# Designing a minibinder against a DUF35 domain-containing protein

A tyrosine on one strand of the target, a DUF35 domain-containing protein from Bdellovibrionota, is the landmark of this site. Loops and helices of a 73-residue minibinder gather around its ring, while the binder's third helix continues across neighboring strands toward several glutamates.

Target sequence: MNKEIYERLENLAFKETIPFCYSCYKYAPTGRCKTCFSDDLMRHLEGVGVEFGTGWVIKALLEECLEQPDFEEIFEQSIDDCYGEEVRVGWLTLNPAQIIKNEDPISWEMAKSEYIDSLVEDGEIFEFSGNYYWVNEIEALLVESEAS

Starting binder: GPHPFDAEVEAVVEPYAAFARRLGLSDDRIIADLEPPVLEVISKFVPSEEDAEQLVKIILENVVRAEREARRQ

The predicted pose of the binder on its target:
């Protein structure tokens, strides 16, 4: 897991939300309710909702601001890079990625999954709550936000 | 913990949310339709008009988010 990216996203989640005391129906911007003195507060993300924790905030911000990679397209490109876009079989000129996908779709899906896992391990994409995002796009979002 | 208004709010929201989900109504339509009856409930418990309106806005944000997530399944 990319710990630095997660910590920066968590800081963004704190920055973009206001602590909210649901028991007293009031914002608690200092992190402690002035009425009941609770520090166990929800966070309000304007236009989205209010809930405990920061994970749901990170998920909402990423979904609103970024697109997920098209893994089918990216994986096909990786196969094209590996084997070329054309191979000759007798008189035929064929696309190796399409042959592999059509002839062994189960192995295709397994290989695609392993490829996605390798992108996560190499730090090229970030996985959060079952979604994936390019790290460079998250970094651009974070730089813009942190400059504010 | 549960607030005294939680059950009344749910009684207003749940039947409408089921209807809105079935028909695929927009977030704006859901908010517009639910705001008056939810505000009526909240106003019984929250005397400040400003505070009541703020709380209703927050409640409806959560309703819309829950409906959006339900549609993705």
């Amino acid at each position: 897991m990319n710990k630095e990216i997660y910590e920066r996203l968590e800081n963004l989640a704190f920055k973009e939300t206001i602590p909210f005391c649901y028991s007293c129906y009031k914002y608690a911007p200092t992190g402690r309710c002035k009425t009941c003195f609770s520090d166990d507060l929800m966070r309000h993300l304007e236009g989205v909702g209010v809930e405990f924790g920061t994970g749901w905030v990170i998920k909402a911000l990423l979904e609103e601001c970024l697109e997920q990679p098209d893994f089918e397209e990216i994986f096909e490109q990786s196969i094209d890079d590996c084997y070329g876009e054309e191979v000759r079989v007798g008189w035929l000129t064929l696309n190796p990625a399409q042959i592999i996908k059509n002839e062994d779709p189960i192995s295709w899906e397994m290989a695609k999954s392993e490829y996605i896992d390798s992108l996560v391990e190499d730090g090229e994409i970030f996985e959060f709550s079952g979604n994936y995002y390019w790290v460079n796009e998250i970094e651009a979002l974070l730089v813009e936000s942190e400059a504010s | 913990g549960p607030h005294p208004f939680d059950a009344e709010v749910e009684a207003v929201v749940e039947p409408y949310a089921a209807f809105a989900r079935r028909l695929g109504l927009s977030d704006d339509r859901i908010i517009a339709d639910l705001e008056p009856p939810v505000l009526e409930v909240i106003s019984k418990f929250v005397p400040s008009e400003e505070d009541a309106e703020q709380l209703v806005k927050i409640i409806l944000e959560n309703v819309v988010r829950a409906e959006r997530e339900a549609r993705r399944q």

That tyrosine is target Tyr25. All structures and effects here are computed by a structure prediction model, not measured. Each round mutates the best design so far, called the reference, and is compared with it.

Round 1. His3→Arg/Phe5→Trp gives a predicted loss. In the reference, His3 in the binder's opening loop hydrogen-bonds to target Tyr25 and the Tyr22 backbone, and Phe5 in helix 1 leans on Tyr25. The variant has no reliable modelled pose, so contacts cannot show which mutation is responsible.

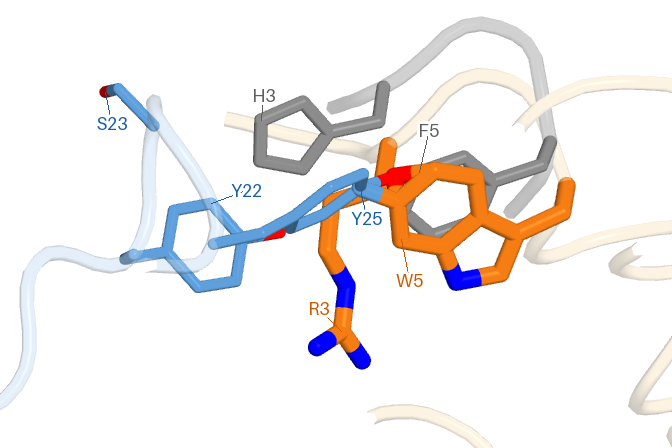
His3→Arg/Phe5→Trp beside target Tyr22, Ser23 and Tyr25, with old side chains in gray, new ones in orange and target residues in blue. Throughout, dashed lines are the polar contacts of just the one model drawn; the discussion ignores those that don't recur across predictions.

Round 2. With His3→Asn/Leu55→Val/Ile58→Ala, predicted affinity decreases sharply. Leu55 and Ile58 sit on binder helix 3, the former against target Tyr25 and the latter against Phe20, His44 and Val50. Alanine may leave that largely hydrophobic patch underfilled, but the pose is uncertain and the mutations cannot be separated.

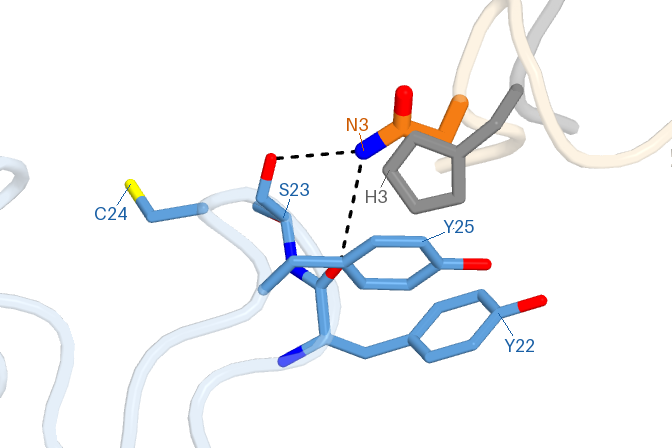
His3→Asn with target Tyr22, Ser23, Cys24 and Tyr25.

Round 3. His3→Ile/Val46→Trp/Asn62→Leu produces a large predicted loss. Asn62, on helix 3, hydrogen-bonds to the backbone of target Val50, and the binder's loop residue Val46 touches Tyr25. No dependable pose emerges. Nonpolar side chains at 3 and 62 cannot form hydrogen bonds, and tryptophan may crowd the tyrosine.

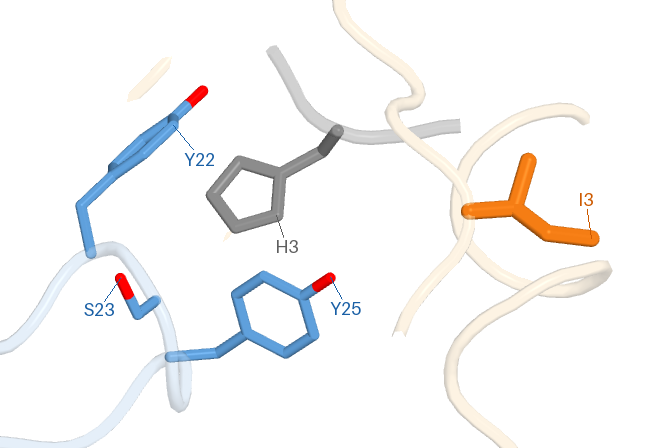
His3→Ile, laid onto the reference pose, near target Tyr22, Ser23 and Tyr25.

Round 4. His3→Tyr/Asp51→Tyr/Glu61→Val decreases predicted affinity steeply. On helix 3, Asp51 forms a salt bridge with target Lys26, while Glu61 hydrogen-bonds to His44 and the Gly47 backbone. Removing both carboxylates plausibly costs these polar contacts, though the variant cannot be placed with confidence.

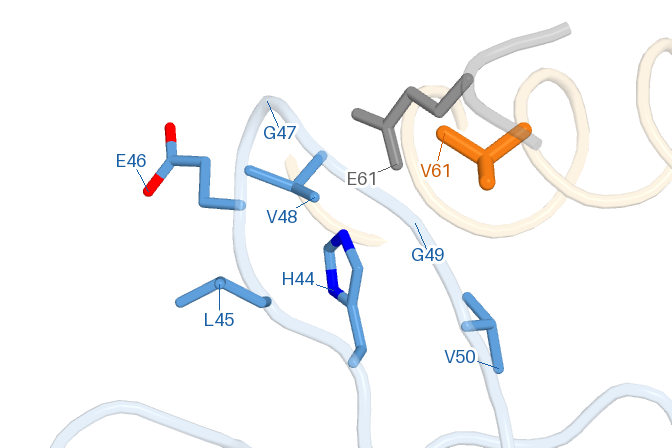
Glu61→Val beside the target stretch from His44 to Val50.

Round 5. For Phe5→Ser/Asn62→Gly, the predicted loss is large. Serine gives up the ring that lies against target Tyr25, and glycine has no side chain to reach the Val50 backbone. Glycine also tends to loosen helices. Any of these could matter, and the binding pose is unresolved.

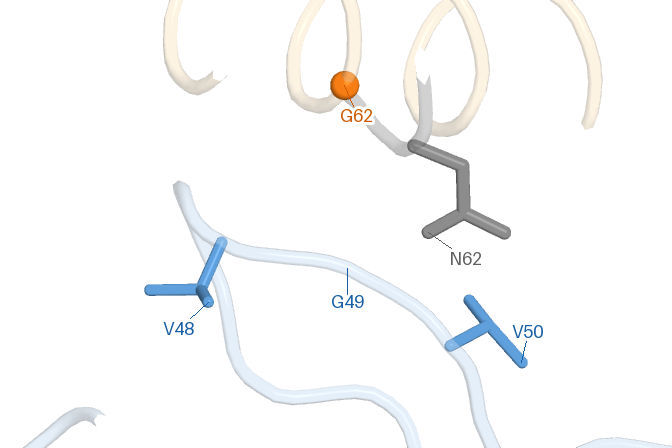
Asn62→Gly with target Val48, Gly49 and Val50.

Round 6. Arg65→Met/Arg68→Gly brings a heavy predicted loss. Both sit on helix 3, where Arg65 pairs with target Glu51 and rests on Val48 and Trp56, while Arg68 has no consistent partner. The lost salt bridge and a more flexible helix are reasonable suspects, with no trustworthy pose to confirm either.

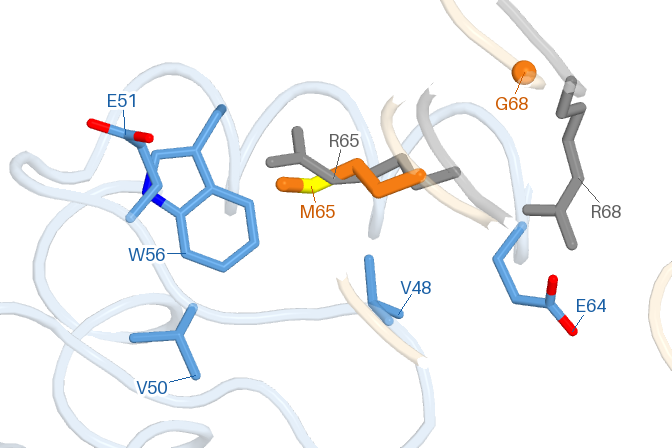
Arg65→Met/Arg68→Gly near target Val48, Glu51, Trp56 and Glu64.

Round 7. After Asp6→Ala/Glu61→Arg, predicted affinity decreases greatly. Asp6 in helix 1 only grazes target Tyr22, so position 61 seems the likelier cause. Arginine might be expected to suit nearby target Glu46, but it cannot accept hydrogen bonds as glutamate does. The variant's placement is uncertain.

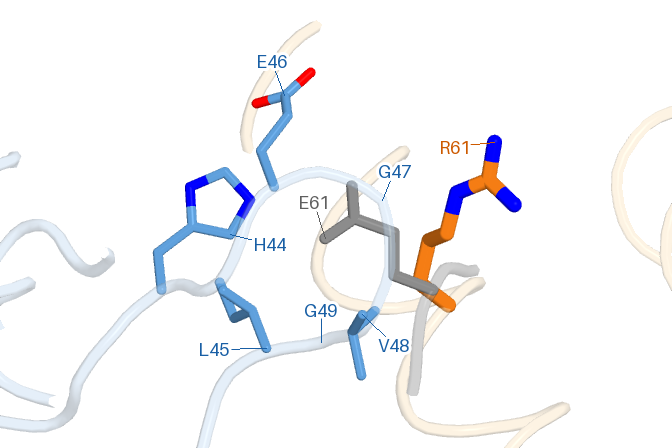
Glu61→Arg with target His44, Glu46, Gly47 and their neighbors.

Round 8. Asp6→Ser/Val46→Ala/Arg65→His leads to a large predicted loss. Histidine is shorter than arginine and mostly neutral, so it is probably a poor partner for target Glu51. Alanine also offers Tyr25 less surface than valine. Both readings are inferences, as no convincing complex is modelled.

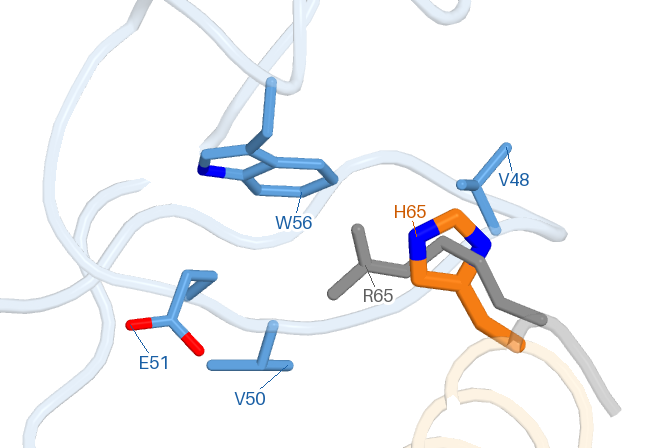
Arg65→His beside target Val48, Val50, Glu51 and Trp56.

Round 9. Glu61→Asp/Arg72→Leu strongly decreases predicted affinity. Arg72, at the end of helix 3, makes a salt bridge to target Glu63 that leucine cannot form. Aspartate keeps the charge at 61 but is one carbon shorter, and may fall short of target His44 and Gly47. The pose is too uncertain to tell.

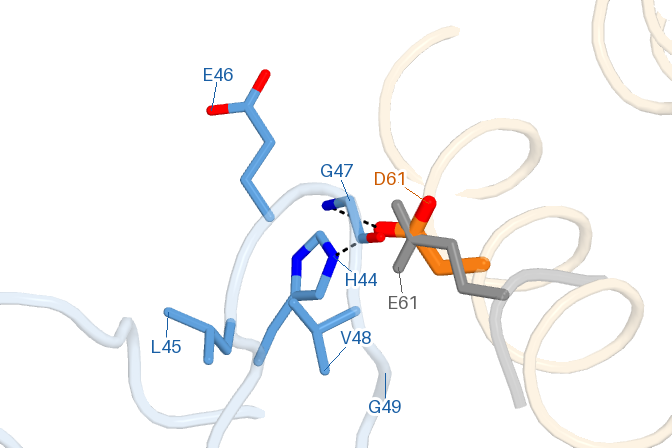
Glu61→Asp alongside target residues His44 through Gly49.

Round 10. Phe5→Asp/Arg65→Glu results in a large predicted loss. In the reference geometry, one new carboxylate would replace a ring against target Tyr25 and the other would face Glu51, turning attraction into likely repulsion. The variant finds no reliable pose, and the starting design is still the reference.

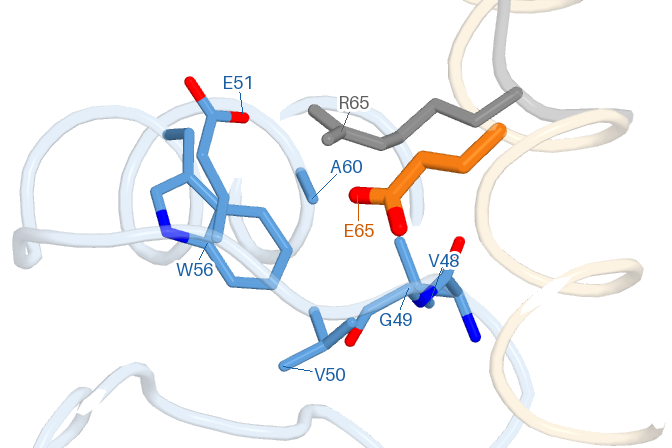
Arg65→Glu, overlaid on the reference pose, with target Val48, Glu51 and Trp56.

Round 11. Leu55→Val/Arg72→Lys results in a large predicted gain and becomes the reference. Val55 still touches target Tyr25, and Lys72 keeps the bridge to Glu63. Elsewhere, binder Ile58 now reaches Tyr25 and Pro2 meets Tyr22, while the His3 hydrogen bond to Tyr25, the Val46 contact and the Asp51 bridge disappear. The smaller valine may let the binder settle differently around the tyrosine, although it is not tested alone.

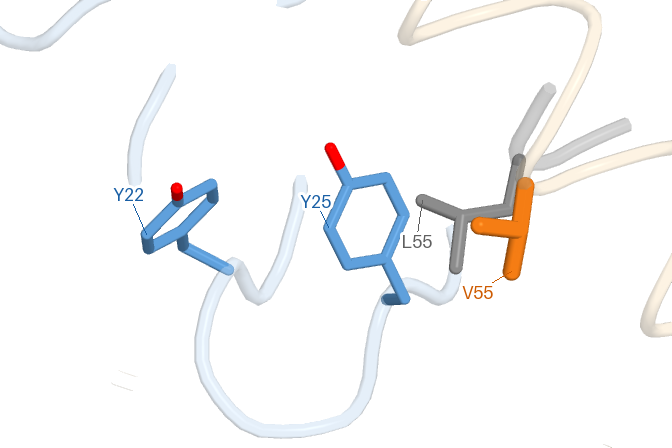
Leu55→Val next to target Tyr22 and Tyr25.

Round 12. With Phe5→Met/Lys72→His, predicted affinity decreases sharply. Met5 still lies against target Tyr25, but His72 loses the bridge to Glu63, and binder Pro2 and His3 let go of target Tyr22. The interface thins at both ends, and either change could account for the result.

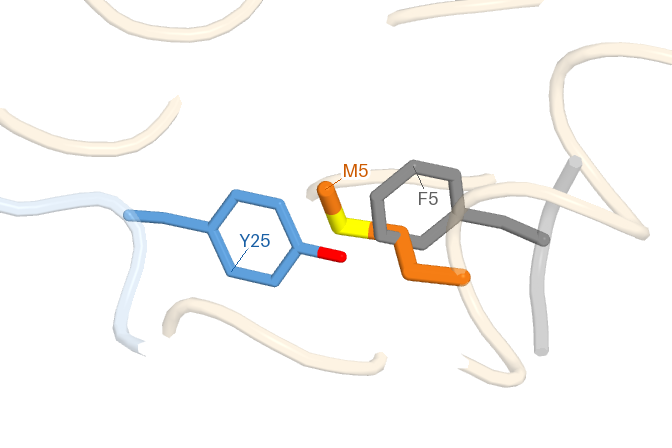
Phe5→Met beside target Tyr25.

Round 13. Phe5→Trp/Arg71→Ala/Lys72→Arg increases predicted affinity, and all three mutations are carried forward. Trp5 rests on target Tyr25, the restored Arg72 pairs with Glu63, and position 71 has no steady contact before or after. The broader ring may cover the tyrosine better, though the contacts single out no cause. Tryptophan is at least acceptable here, so round 1 may reflect Arg3 or the different surroundings.

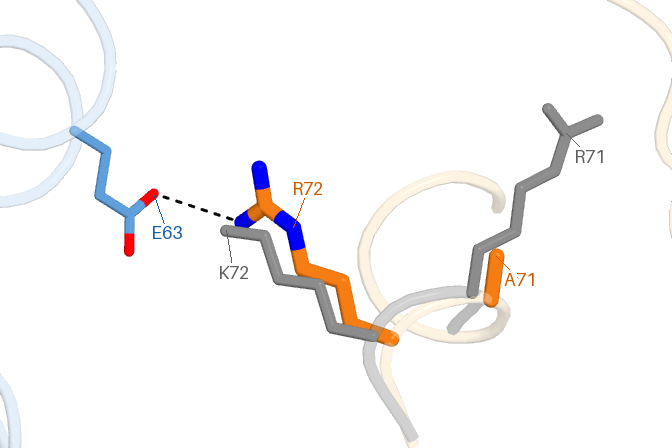
Arg71→Ala/Lys72→Arg with target Glu63.

Round 14. Gly1→Met/Arg65→Met gives a predicted loss. At the binder's N-terminus, Met1 touches target Ser23, where glycine only brushed Tyr22. Met65 stays against Trp56 but loses the Val48 contact and the Glu51 salt bridge. Together with rounds 6, 8 and 10, this suggests that position 65 needs positive charge as well as length.

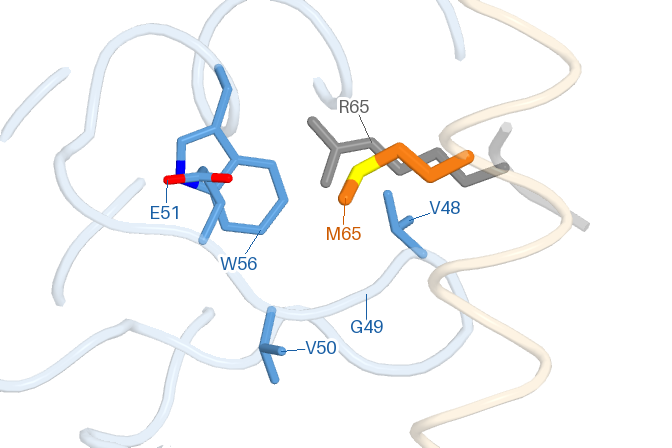
Arg65→Met among target Val48, Glu51 and Trp56.

Round 15. For His3→Arg/Ile59→Val/Asn62→His, the predicted loss is large. Arg3 and His62 preserve the hydrogen bonds to the backbones of target Tyr22 and Val50, and binder Gly1 and Asp51 even gain polar contacts. However, Val59 on helix 3 scarcely reaches Tyr25, where isoleucine made proper contact, and binder Arg65 leaves target Trp56. The lost packing against these rings may outweigh the additions.

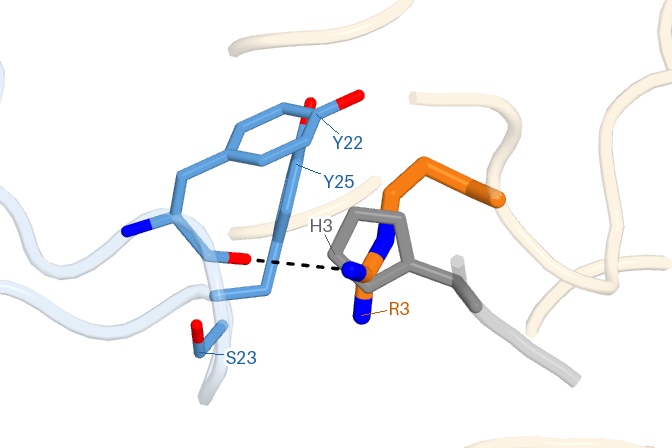
His3→Arg near target Tyr22, Ser23 and Tyr25.

Round 16. Ile58→Met/Ile59→Phe/Glu61→Ile decreases predicted affinity by a wide margin. In the reference, Ile58 nestles among target Phe20, Tyr25, Tyr27 and Val50, with Ile59 also on Tyr25. The replacements are hydrophobic but may be the wrong shape, and Ile61 lacks glutamate's hydrogen-bonding group. There is no credible pose to distinguish these explanations.

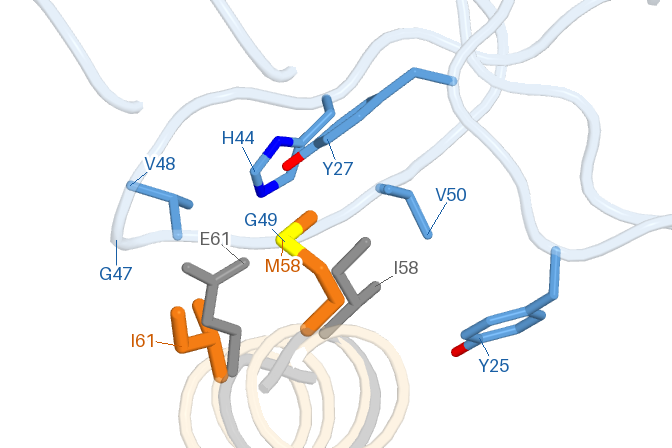
Ile58→Met/Glu61→Ile, laid onto the reference pose, with target Tyr25, Tyr27, His44, Gly47 and Val50.

Round 17. Ile31→Tyr/Glu35→Arg yields a predicted gain and becomes the reference. Both positions lie on binder helix 2, and neither has a steady target contact before or after, so contacts do not explain the result. An effect on the binder's own fold or overall charge is possible.

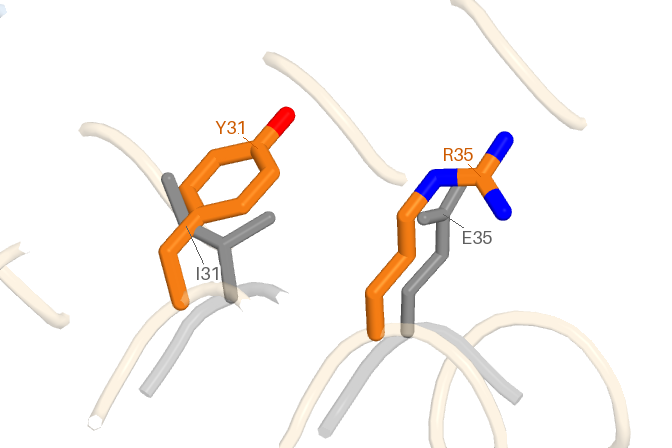
Ile31→Tyr/Glu35→Arg, with no target residue close enough to draw.

Round 18. After Gln54→Ile/Glu61→Lys/Arg65→Lys, predicted affinity decreases steeply. Gln54 on helix 3 lies against target Tyr27, and Arg65 now hydrogen-bonds to the Val50 backbone as well as meeting Glu51 and Trp56. Lysine keeps the charge at 65 but lacks arginine's flat, hydrogen-bonding head, and at 61 it reverses the charge. With the pose unresolved, any of the three could contribute.

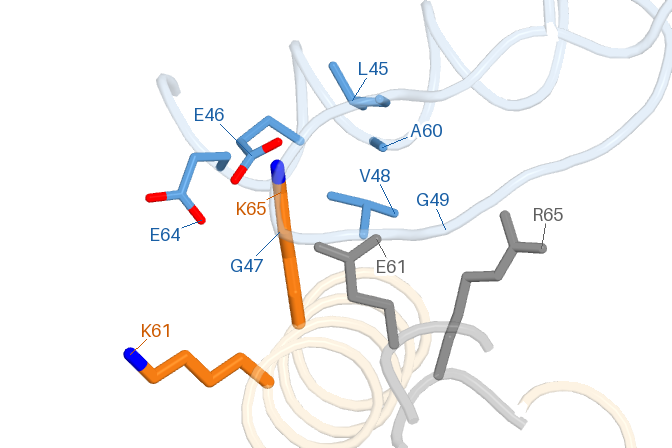
Glu61→Lys/Arg65→Lys, overlaid on the reference pose, near target Glu46, Gly47, Val48 and Glu64.

Round 19. Ile58→Lys/Glu61→Lys/Arg65→Met produces a large predicted loss. The variant cannot be placed reliably, but in the reference geometry Lys58 would push a charge among the target's aromatic rings and Val50. The other mutations remove the side chains that partner target His44 and Glu51.

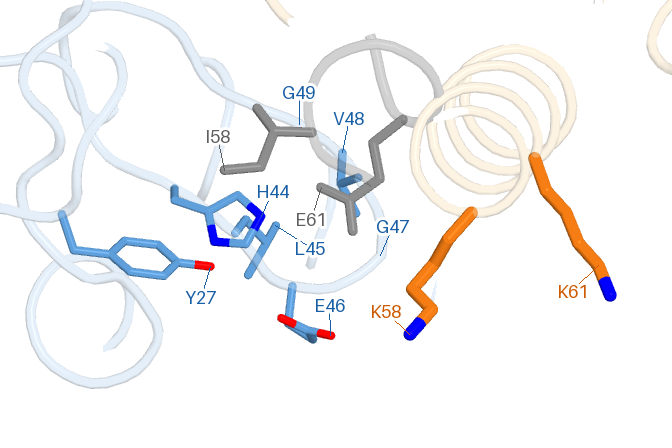
Ile58→Lys/Glu61→Lys, laid onto the reference pose, with target Tyr27 and His44 through Gly49.

The best design overall is the one from round 17. It differs from the start by Phe5→Trp/Ile31→Tyr/Glu35→Arg/Leu55→Val/Arg71→Ala, which together give a large predicted gain and a confidently modelled interface.

Final binder: GPHPWDAEVEAVVEPYAAFARRLGLSDDRIYADLRPPVLEVISKFVPSEEDAEQVVKIILENVVRAEREAARQ

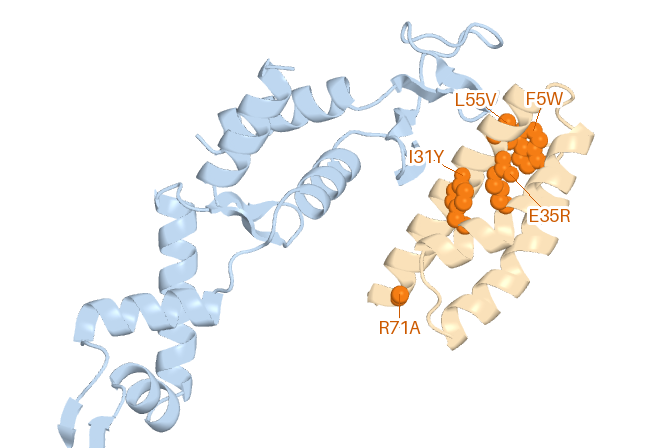
The final complex, with the target in pale blue, the binder in pale orange and side chains that differ from the start as orange spheres.

What does this target want from a binder? The predictions favor a close hydrophobic fit around target Tyr25: an aromatic ring at binder position 5, a compact valine at 55, and isoleucines at 58 and 59, with Ile58 also reaching target Phe20, Tyr27 and Val50. At the edges of this patch, binder His3 holds the Tyr22 backbone and Gln54 rests on Tyr27.

Further along helix 3, they favor specific polar partners. Binder Glu61 hydrogen-bonds to target His44 and Gly47, while Lys57 pairs with the adjacent target Glu46. Asn62 meets the Val50 backbone, Arg65 combines a salt bridge to Glu51 with packing against Trp56, and arginine or lysine at 72 pairs with Glu63.

The predictions disfavor variants that put small polar residues at 5, shrink or charge position 58, remove the positive charge at 65 or 72, or replace His3, Glu61 or Asn62. That includes making 61 positive, however inviting target Glu46 looks. Every round combines mutations, so these preferences are patterns across variants, and they are best supported at positions changed repeatedly, such as 61 and 65.